# Antibody mutations against a Sulfitobacter CENP-V/GFA domain-containing protein

A loop aspartate, met by both antibody chains, marks this site on the CENP-V/GFA domain-containing protein from Sulfitobacter. Every structure and binding outcome here comes from computation, not experiment.

Target: MSEQIELSGNCMCGAVTVTATASDPVLRACHCEMCRQHNSFAFVNIQTDADSIKISGPVKVFKSSDWAQRAFCETCGSTLWCGMQHDGSRNLAAGLFPDLGGAKMVQEYFSDDCLIGDGFAGDHQKLTRQETFALFAPSEGDNQ

Starting Fv: VH: QVQLQESGPGLVKPSETLSLTCTVSGFDDPAFNLHWVRQAPGKGLEWLGVIDSDGDTHYNTPFTSRLTISVDTSKNQFSLKLSSVTAADTAVYYCARLLSNYLYHWGQGTLVTVSS VL: EIVLTQSPDFQSVTPKEKVTITCRASQSVGTSLHWYQQKPDQSPKLLIKHASTLQSGIPSRFSGSGSGTDFTLTINSLEAEDAATYYCQQISNYQVTFGQGTKLEIK

Co-folded model of the target and the binder:
């Protein structure tokens, strides 16, 4: 018995609206250099059901590397999502939503890039740069 | 609410260029990846290529010399051109929208027959 | 390029039977492996996403399992309406590949 939660939020100026459902709403944080440059510190996102995401309004998308793209409100600059170009994934900025339905942080990526050392409080998984890359790279046909 | 509809000529002569359009309605997502997939009669699905909202494309390797995918954002239209066609290019052609690794929204498909 | 190989290519089945279809990837895809159902003259329809997550509106008799290179689609207690062709799909480095398909027919 899994009950979805509904998320509804907007950017700072209200011009961009975002809705989604989440069957498994968890938080993740990324401490990589580009995430820090875009978000001042960490990019914290909430996991949502990809086929439920609806985004309306003046969105700008920036291809920040060969792999990543980042979206923000064209009018006010509010961060909307970060995702990988090749698969169309969109990790929604948790700060868009006034209520996260009790979602908890389960992972931090690039934790060795964190400027203050320890990241967020808790006993969740904290991955180094190498460990983070290992999650997203395909193997050589042998299982590790 | 997103709807995709393929259109174009149903018959194309060998050596000519196959030209198709995918018209998108209900599309309020400012970022997208739109794919073309085809299926020859009685055969499996074959991926052709993808275009994103910036117009950047990636093609399946066998098609890189013959395939052009483009977008006209003023008309919400995506186009496919496949040059120098043969009977082997006879297929139902689909446009489809990618969501997080999987193709979720599919057009109804349009049959293109390559014949003299 | 990651090649997906399905088994079997074809199976004639009796209603109420359990049906198992496999998909093997030439390289690990983690859990990024998806299953589609296609009925004659229709577009493919998503059944299972991310190896094991049932798409909304799909009957619970469908399930998926696996990770890495070996994946299974299971139909518990086959219904007549399940006669169709089934495909697995992955995407890696912008490249989408499909399995060659498994056709199920009702005896």
């Amino acid at each position: 018995m899994s009950e979805q939660i509904e998320l509804s939020g907007n950017c700072m100026c209200g011009a961009v609206t975002v809705t989604a459902t989440a069957s498994d709403p968890v938080l993740r944080a990324c401490h990589c250099e580009m995430c820090r440059q875009h978000n001042s510190f960490a990019f914290v996102n909430i996991q949502t059901d990809a086929d439920s995401i609806k985004i309306s309004g003046p969105v700008k998308v920036f291809k920040s590397s060969d792999w990543a793209q980042r979206a923000f409100c064209e009018t006010c600059g509010s961060t909307l999502w970060c995702g990988m170009q090749h698969d169309g994934s969109r990790n929604l900025a948790a700060g868009l939503f006034p209520d996260l339905g009790g979602a908890k942080m389960v992972q931090e990526y690039f934790s060795d890039d964190c400027l203050i050392g320890d990241g967020f409080a808790g006993d969740h998984q904290k991955l180094t740069r190498q460990e983070t890359f290992a999650l997203f790279a395909p193997s050589e046909g042998d299982n590790q | 609410q997103v709807q995709l509809q393929e259109s174009g000529p149903g018959l194309v002569k060998p050596s000519e260029t196959l030209s198709l359009t995918c018209t998108v309605s209900g599309f309020d997502d400012p970022a997208f990846n739109l794919h073309w997939v085809r299926q020859a009669p009685g055969k499996g699905l074959e991926w052709l290529g993808v275009i994103d909202s910036d117009g950047d494309t990636h093609y399946n390797t066998p098609f890189t010399s013959r395939l052009t995918i483009s977008v006209d954002t003023s008309k919400n239209q995506f186009s496919l051109k496949l040059s120098s066609v043969t009977a082997a290019d006879t297929a139902v052609y689909y446009c489809a929208r990618l969501l997080s690794n999987y193709l979720y929204h599919w057009g109804q498909g349009t049959l293109v027959t390559v014949s003299s | 390029e990651i090649v997906l190989t399905q088994s079997p290519d074809f199976q004639s089945v009796t209603p109420k039977e359990k049906v198992t279809i496999t998909c093997r990837a030439s390289q690990s895809v983690g859990t990024s492996l998806h299953w589609y159902q296609q009925k004659p003259d229709q577009s493919p329809k998503l059944l299972i996403k991310h190896a094991s997550t049932l798409q909304s509106g799909i009957p619970s008799r469908f399930s998926g399992s696996g990770s890495g290179t070996d994946f299974t689609l299971t139909i518990n207690s086959l219904e007549a309406e399940d006669a169709a062709t089934y495909y697995c799909q992955q995407i890696s480095n912008y490249q989408v590949t499909f399995g060659q398909g498994t056709k199920l027919e009702i005896k």

Antibody residues are labelled HC (heavy chain) or LC (light chain) and numbered sequentially along each chain. At the start, CDR-H3 holds that aspartate, target D87, while acidic residues in CDR-H1 and CDR-H2 pair with target R90 and K63, respectively.

## HC L to H at position 98

With L to H at HC position 98, the design is far less likely to bind than the start, by the model. The CDR-H3 leucine rests against target D87. Histidine yields no reliable placement of the antibody, so a poor fit for its polar ring is only an inference.

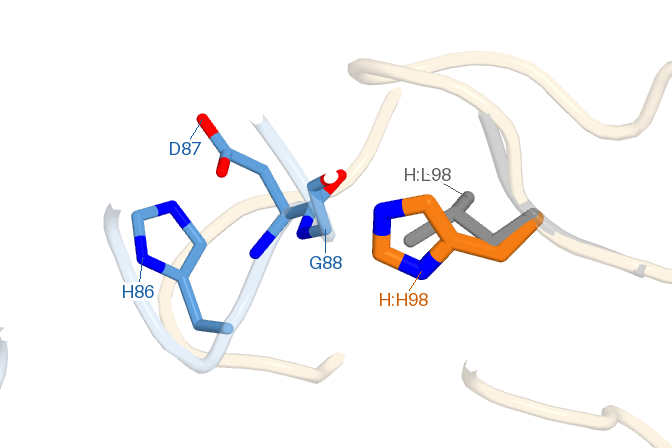
HC L to H at position 98, overlaid on the earlier pose, with the old side chain gray, the new one orange and target H86, D87 and G88 blue. Only one of the repeated predictions is pictured each time, with dashes for its possible hydrogen bonds; the discussion ignores those that don't recur across predictions.

## HC S to G at position 100

S to G at HC position 100 is predicted to destabilize the complex. Serine's backbone hydrogen-bonds to that of target D87. Glycine could do likewise but may loosen the loop; its modelled complex is too uncertain to tell.

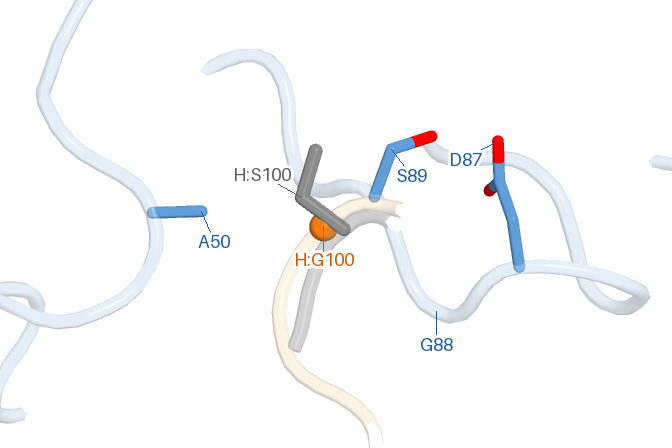
HC S to G at position 100, with target A50, D87, G88 and S89.

## HC D to Q at position 54

Predicted binding is stronger with D to Q at HC position 54, and this design becomes the running best. The CDR-H2 residue stays against target K63, trading their salt bridge for a hydrogen bond to the target V61 backbone. Elsewhere, LC Q55 loses its hydrogen bond to target D51. The charge may be dispensable because HC D52 and D56 also pair with that lysine.

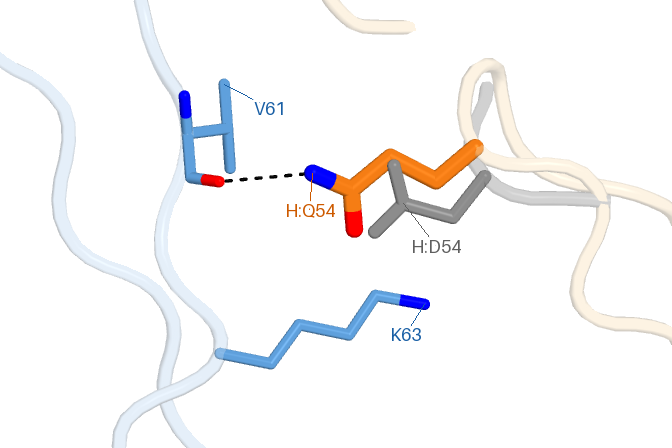
HC D to Q at position 54, beside target V61 and K63.

## HC N to S at position 101

N to S at HC position 101 is predicted to stabilize the complex and is carried forward. Serine keeps the backbone hydrogen bond to target D87 but gives up asparagine's additional bonding and packing there. LC Q55 regains its bond to target D51, so a smaller residue may let the interface settle differently.

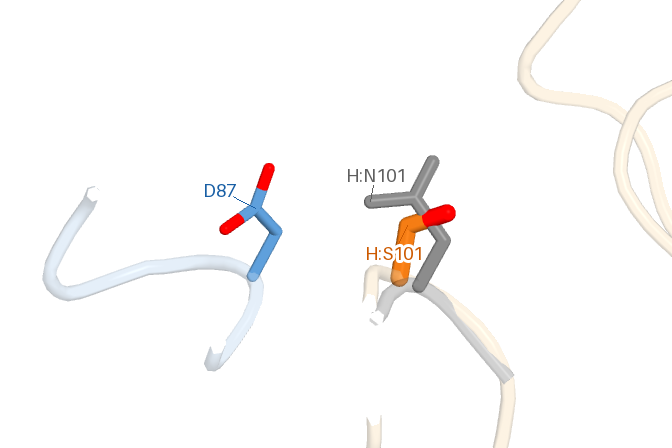
HC N to S at position 101, beside target D87.

## HC S to R at position 100

The design with S to R at HC position 100 is predicted to bind much more weakly. Arginine retains the backbone bond to target D87 and adds packing against target A50 and S89. These contacts do not explain the loss, though confining a long, charged side chain may be costly.

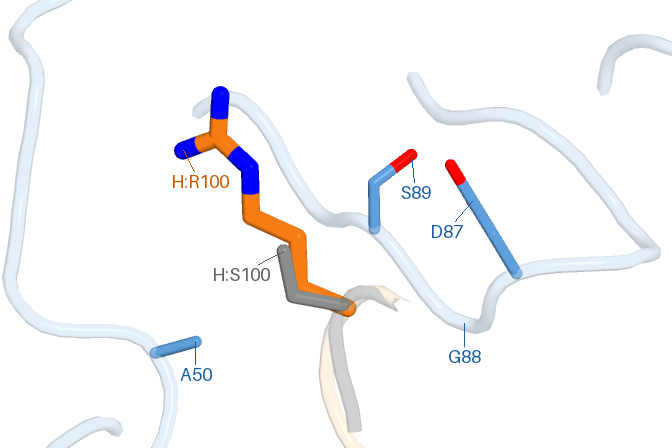
HC S to R at position 100, among target A50, D87, G88 and S89.

## HC A to K at position 31

A to K at HC position 31 makes binding far less likely, by the model. The CDR-H1 alanine lies against target W81, whereas the lysine design has no dependable pose. This aromatic surface plausibly suits a small nonpolar group better.

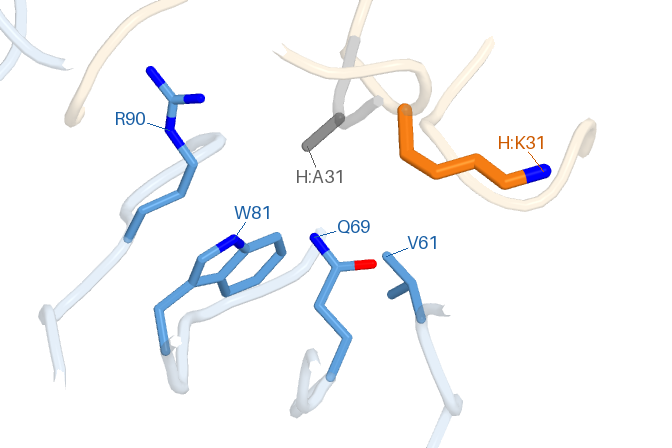
HC A to K at position 31, with target V61, Q69, W81 and R90.

## HC Q to L at position 54 and LC Q to Y at position 55

Together, Q to L at HC position 54 and Q to Y at LC position 55 are predicted to destabilize the complex severely. Leucine cannot make glutamine's hydrogen bond to target V61 and only grazes that residue and target K63. Tyrosine preserves the bond to target D51. HC D52 also loses its salt bridge to target K63, and LC Y94 its hydrogen bond to target Q85. Lost polar contacts may be responsible, but neither mutation is tested alone.

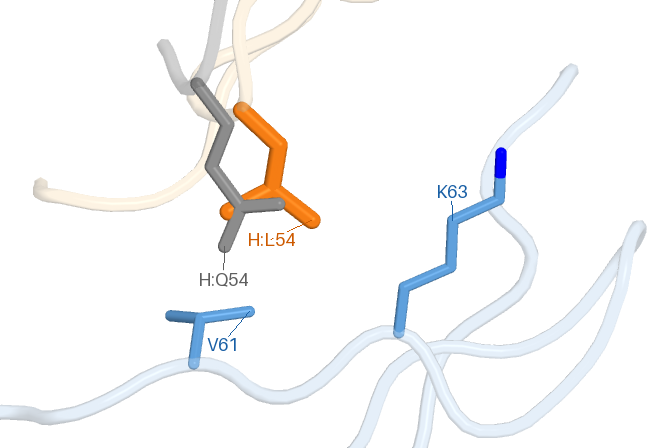
HC Q to L at position 54, near target V61 and K63.

## LC I to W at position 91

Predicted binding is much weaker with I to W at LC position 91. The CDR-L3 isoleucine just brushes target H86; tryptophan bonds to its backbone and presses against target H86 and D87. Meanwhile, HC N33 loses its hydrogen bond to the target Q85 backbone, suggesting that the bulky ring disturbs the loop's fit.

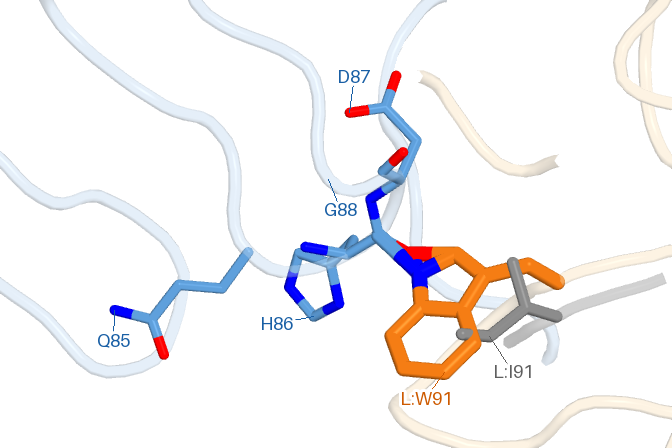
LC I to W at position 91, with target Q85, H86, D87 and G88.

## HC L to K at position 98

By the model, L to K at HC position 98 leaves the antibody far less likely to bind. Leucine's packing against target D87 gives way to an unresolved arrangement. A nearby acid does not guarantee a salt bridge, and lysine's charge may be hard to bury here.

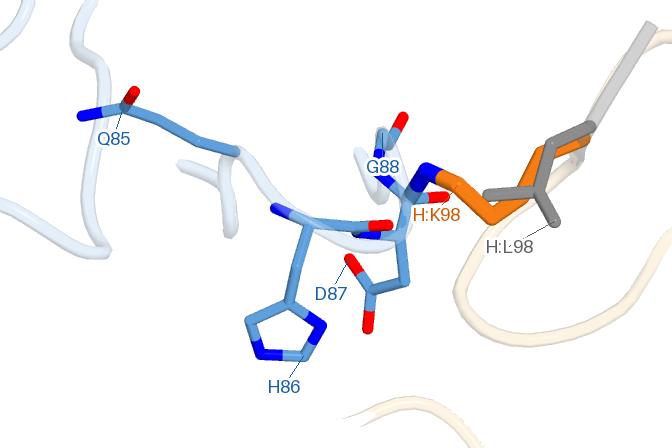
HC L to K at position 98, with target Q85, H86, D87 and G88.

## HC D to Y at position 52 and L to M at position 98

Combining D to Y at HC position 52 with L to M at HC position 98 gives a design predicted to bind more tightly, the new running best. Tyrosine gives up the salt bridge to target K63, lies against target Q85 and H86, and hydrogen-bonds to the latter's backbone. Methionine, nonpolar and flexible, maintains leucine's contact with target D87.

HC D28 gains a salt bridge to target R90, while HC A31 and LC Y94 gain packing against target V61 and W67, respectively. HC P30 leaves target I55, and HC N33 and Q54 lose their bonds to the target backbone. Fuller coverage of the target loop may help, but the credit belongs to the pair.

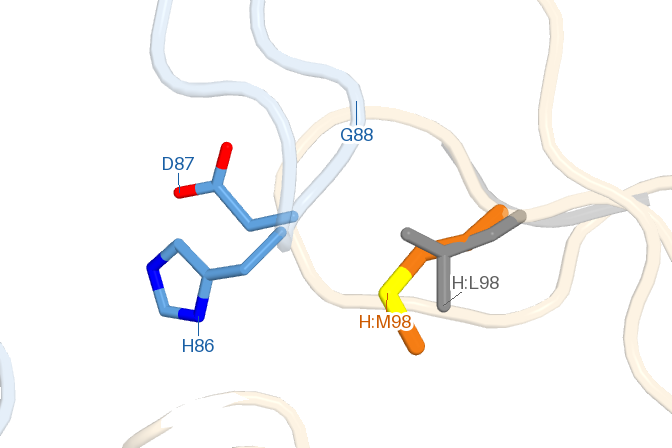
HC L to M at position 98, beside target H86, D87 and G88.

## HC Q to D at position 54

Q to D at HC position 54 leaves predicted binding about the same, so glutamine stays. Aspartate turns packing against target K63 into a salt bridge and hydrogen-bonds to target Q85, while HC D28 loses its bridge to target R90. Glutamine's earlier advantage apparently depends on its surroundings.

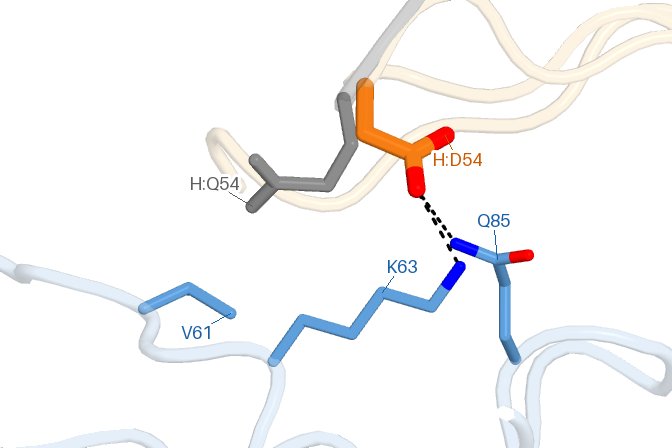
HC Q to D at position 54, with target V61, K63 and Q85.

## HC D to E at position 28 and S to M at position 101

Pairing D to E at HC position 28 with S to M at HC position 101 weakens predicted binding. Glutamate rests on target I55 instead of bridging to target R90. Methionine keeps the backbone bond to target D87 and adds packing there. Either mutation could carry the cost.

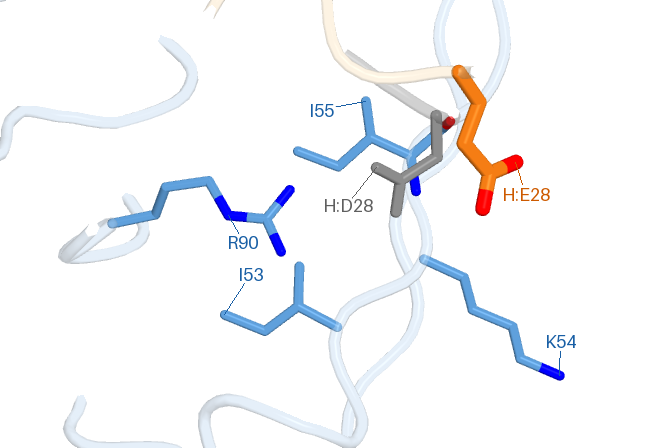
HC D to E at position 28, with target I53, K54, I55 and R90.

## HC S to N at position 101 and LC Q to R at position 55

S to N at HC position 101 plus Q to R at LC position 55 is predicted to destabilize the complex. Asparagine recovers its extra bonding and packing with target D87, while arginine loses glutamine's hydrogen bond and scarcely meets target D51. This agrees with the earlier preference for serine, though the effects cannot be separated.

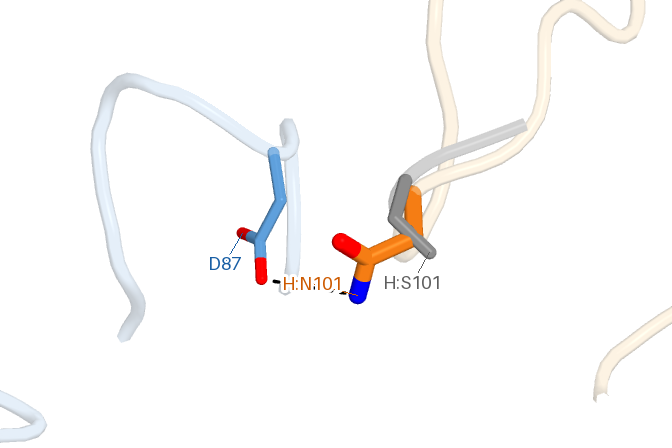
HC S to N at position 101, next to target D87.

## HC D to L at position 28 and L to Y at position 99

With D to L at HC position 28 and L to Y at HC position 99, predicted binding is essentially unchanged, and neither is kept. The new leucine forfeits the bridge to target R90 and finds no lasting contact, while tyrosine takes over the packing against target A50 and D51. HC Y102 gains bonding and packing with target D51, and HC A31 leaves target V61. Gains and losses may cancel.

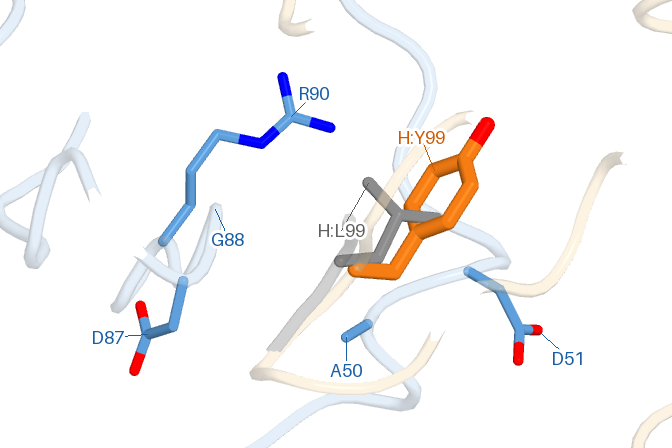
HC L to Y at position 99, with target A50, D51, D87, G88 and R90.

## LC I to L at position 91

I to L at LC position 91 makes no clear difference to predicted binding, so isoleucine remains. Leucine sits against target H86 and D87, which isoleucine only skims, but the closer contact brings no evident benefit.

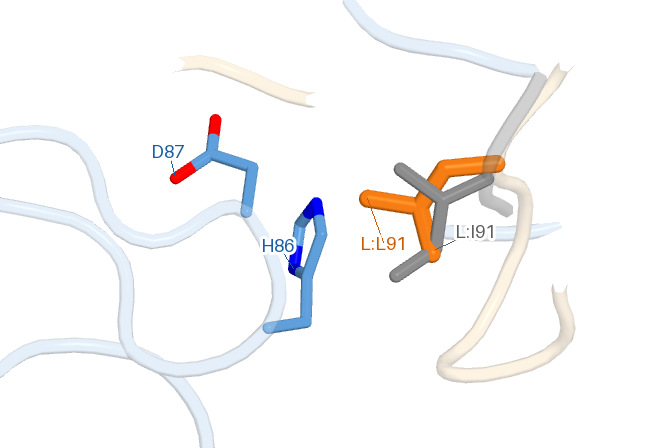
LC I to L at position 91, beside target H86 and D87.

## What the predictions favor

The best design is predicted to bind far more tightly than the start. Its mutations are all in HC: D to Y at position 52, D to Q at 54, L to M at 98 and N to S at 101.

Final Fv: VH: QVQLQESGPGLVKPSETLSLTCTVSGFDDPAFNLHWVRQAPGKGLEWLGVIYSQGDTHYNTPFTSRLTISVDTSKNQFSLKLSSVTAADTAVYYCARMLSSYLYHWGQGTLVTVSS VL: EIVLTQSPDFQSVTPKEKVTITCRASQSVGTSLHWYQQKPDQSPKLLIKHASTLQSGIPSRFSGSGSGTDFTLTINSLEAEDAATYYCQQISNYQVTFGQGTKLEIK

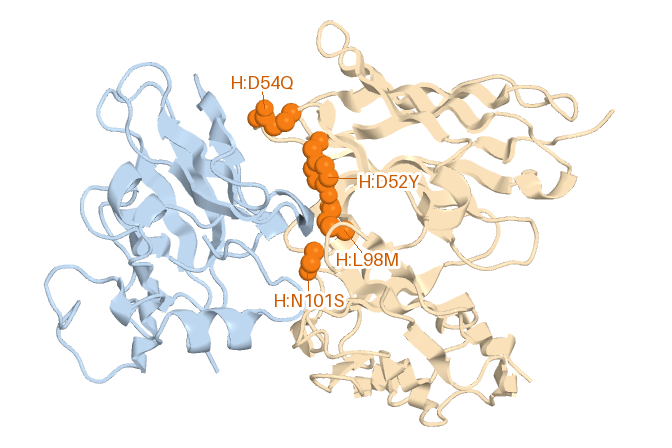
The final complex, with the target pale blue, the antibody pale orange and side chains that differ from the start as orange spheres.

Around target D87, the predictions favor backbone hydrogen bonds from serines at HC 100 and 101, with a nonpolar side chain at HC 98. Tyrosines at HC 52 and LC 94 cover target Q85 and H86, and the small HC A31 fits against target V61 and W81. Acids at HC 28 and 29 meet target R90, and HC D56 meets target K63, beside which HC 54 accepts glutamine or aspartate. Target D51 takes packing from HC L99 and polar contacts from LC K49 and Q55.

The predictions argue against histidine or lysine at HC 98, glycine or arginine at HC 100, lysine at HC 31 and tryptophan at LC 91. Near the aspartate loop, they give no reason to add bulk just to gain contacts.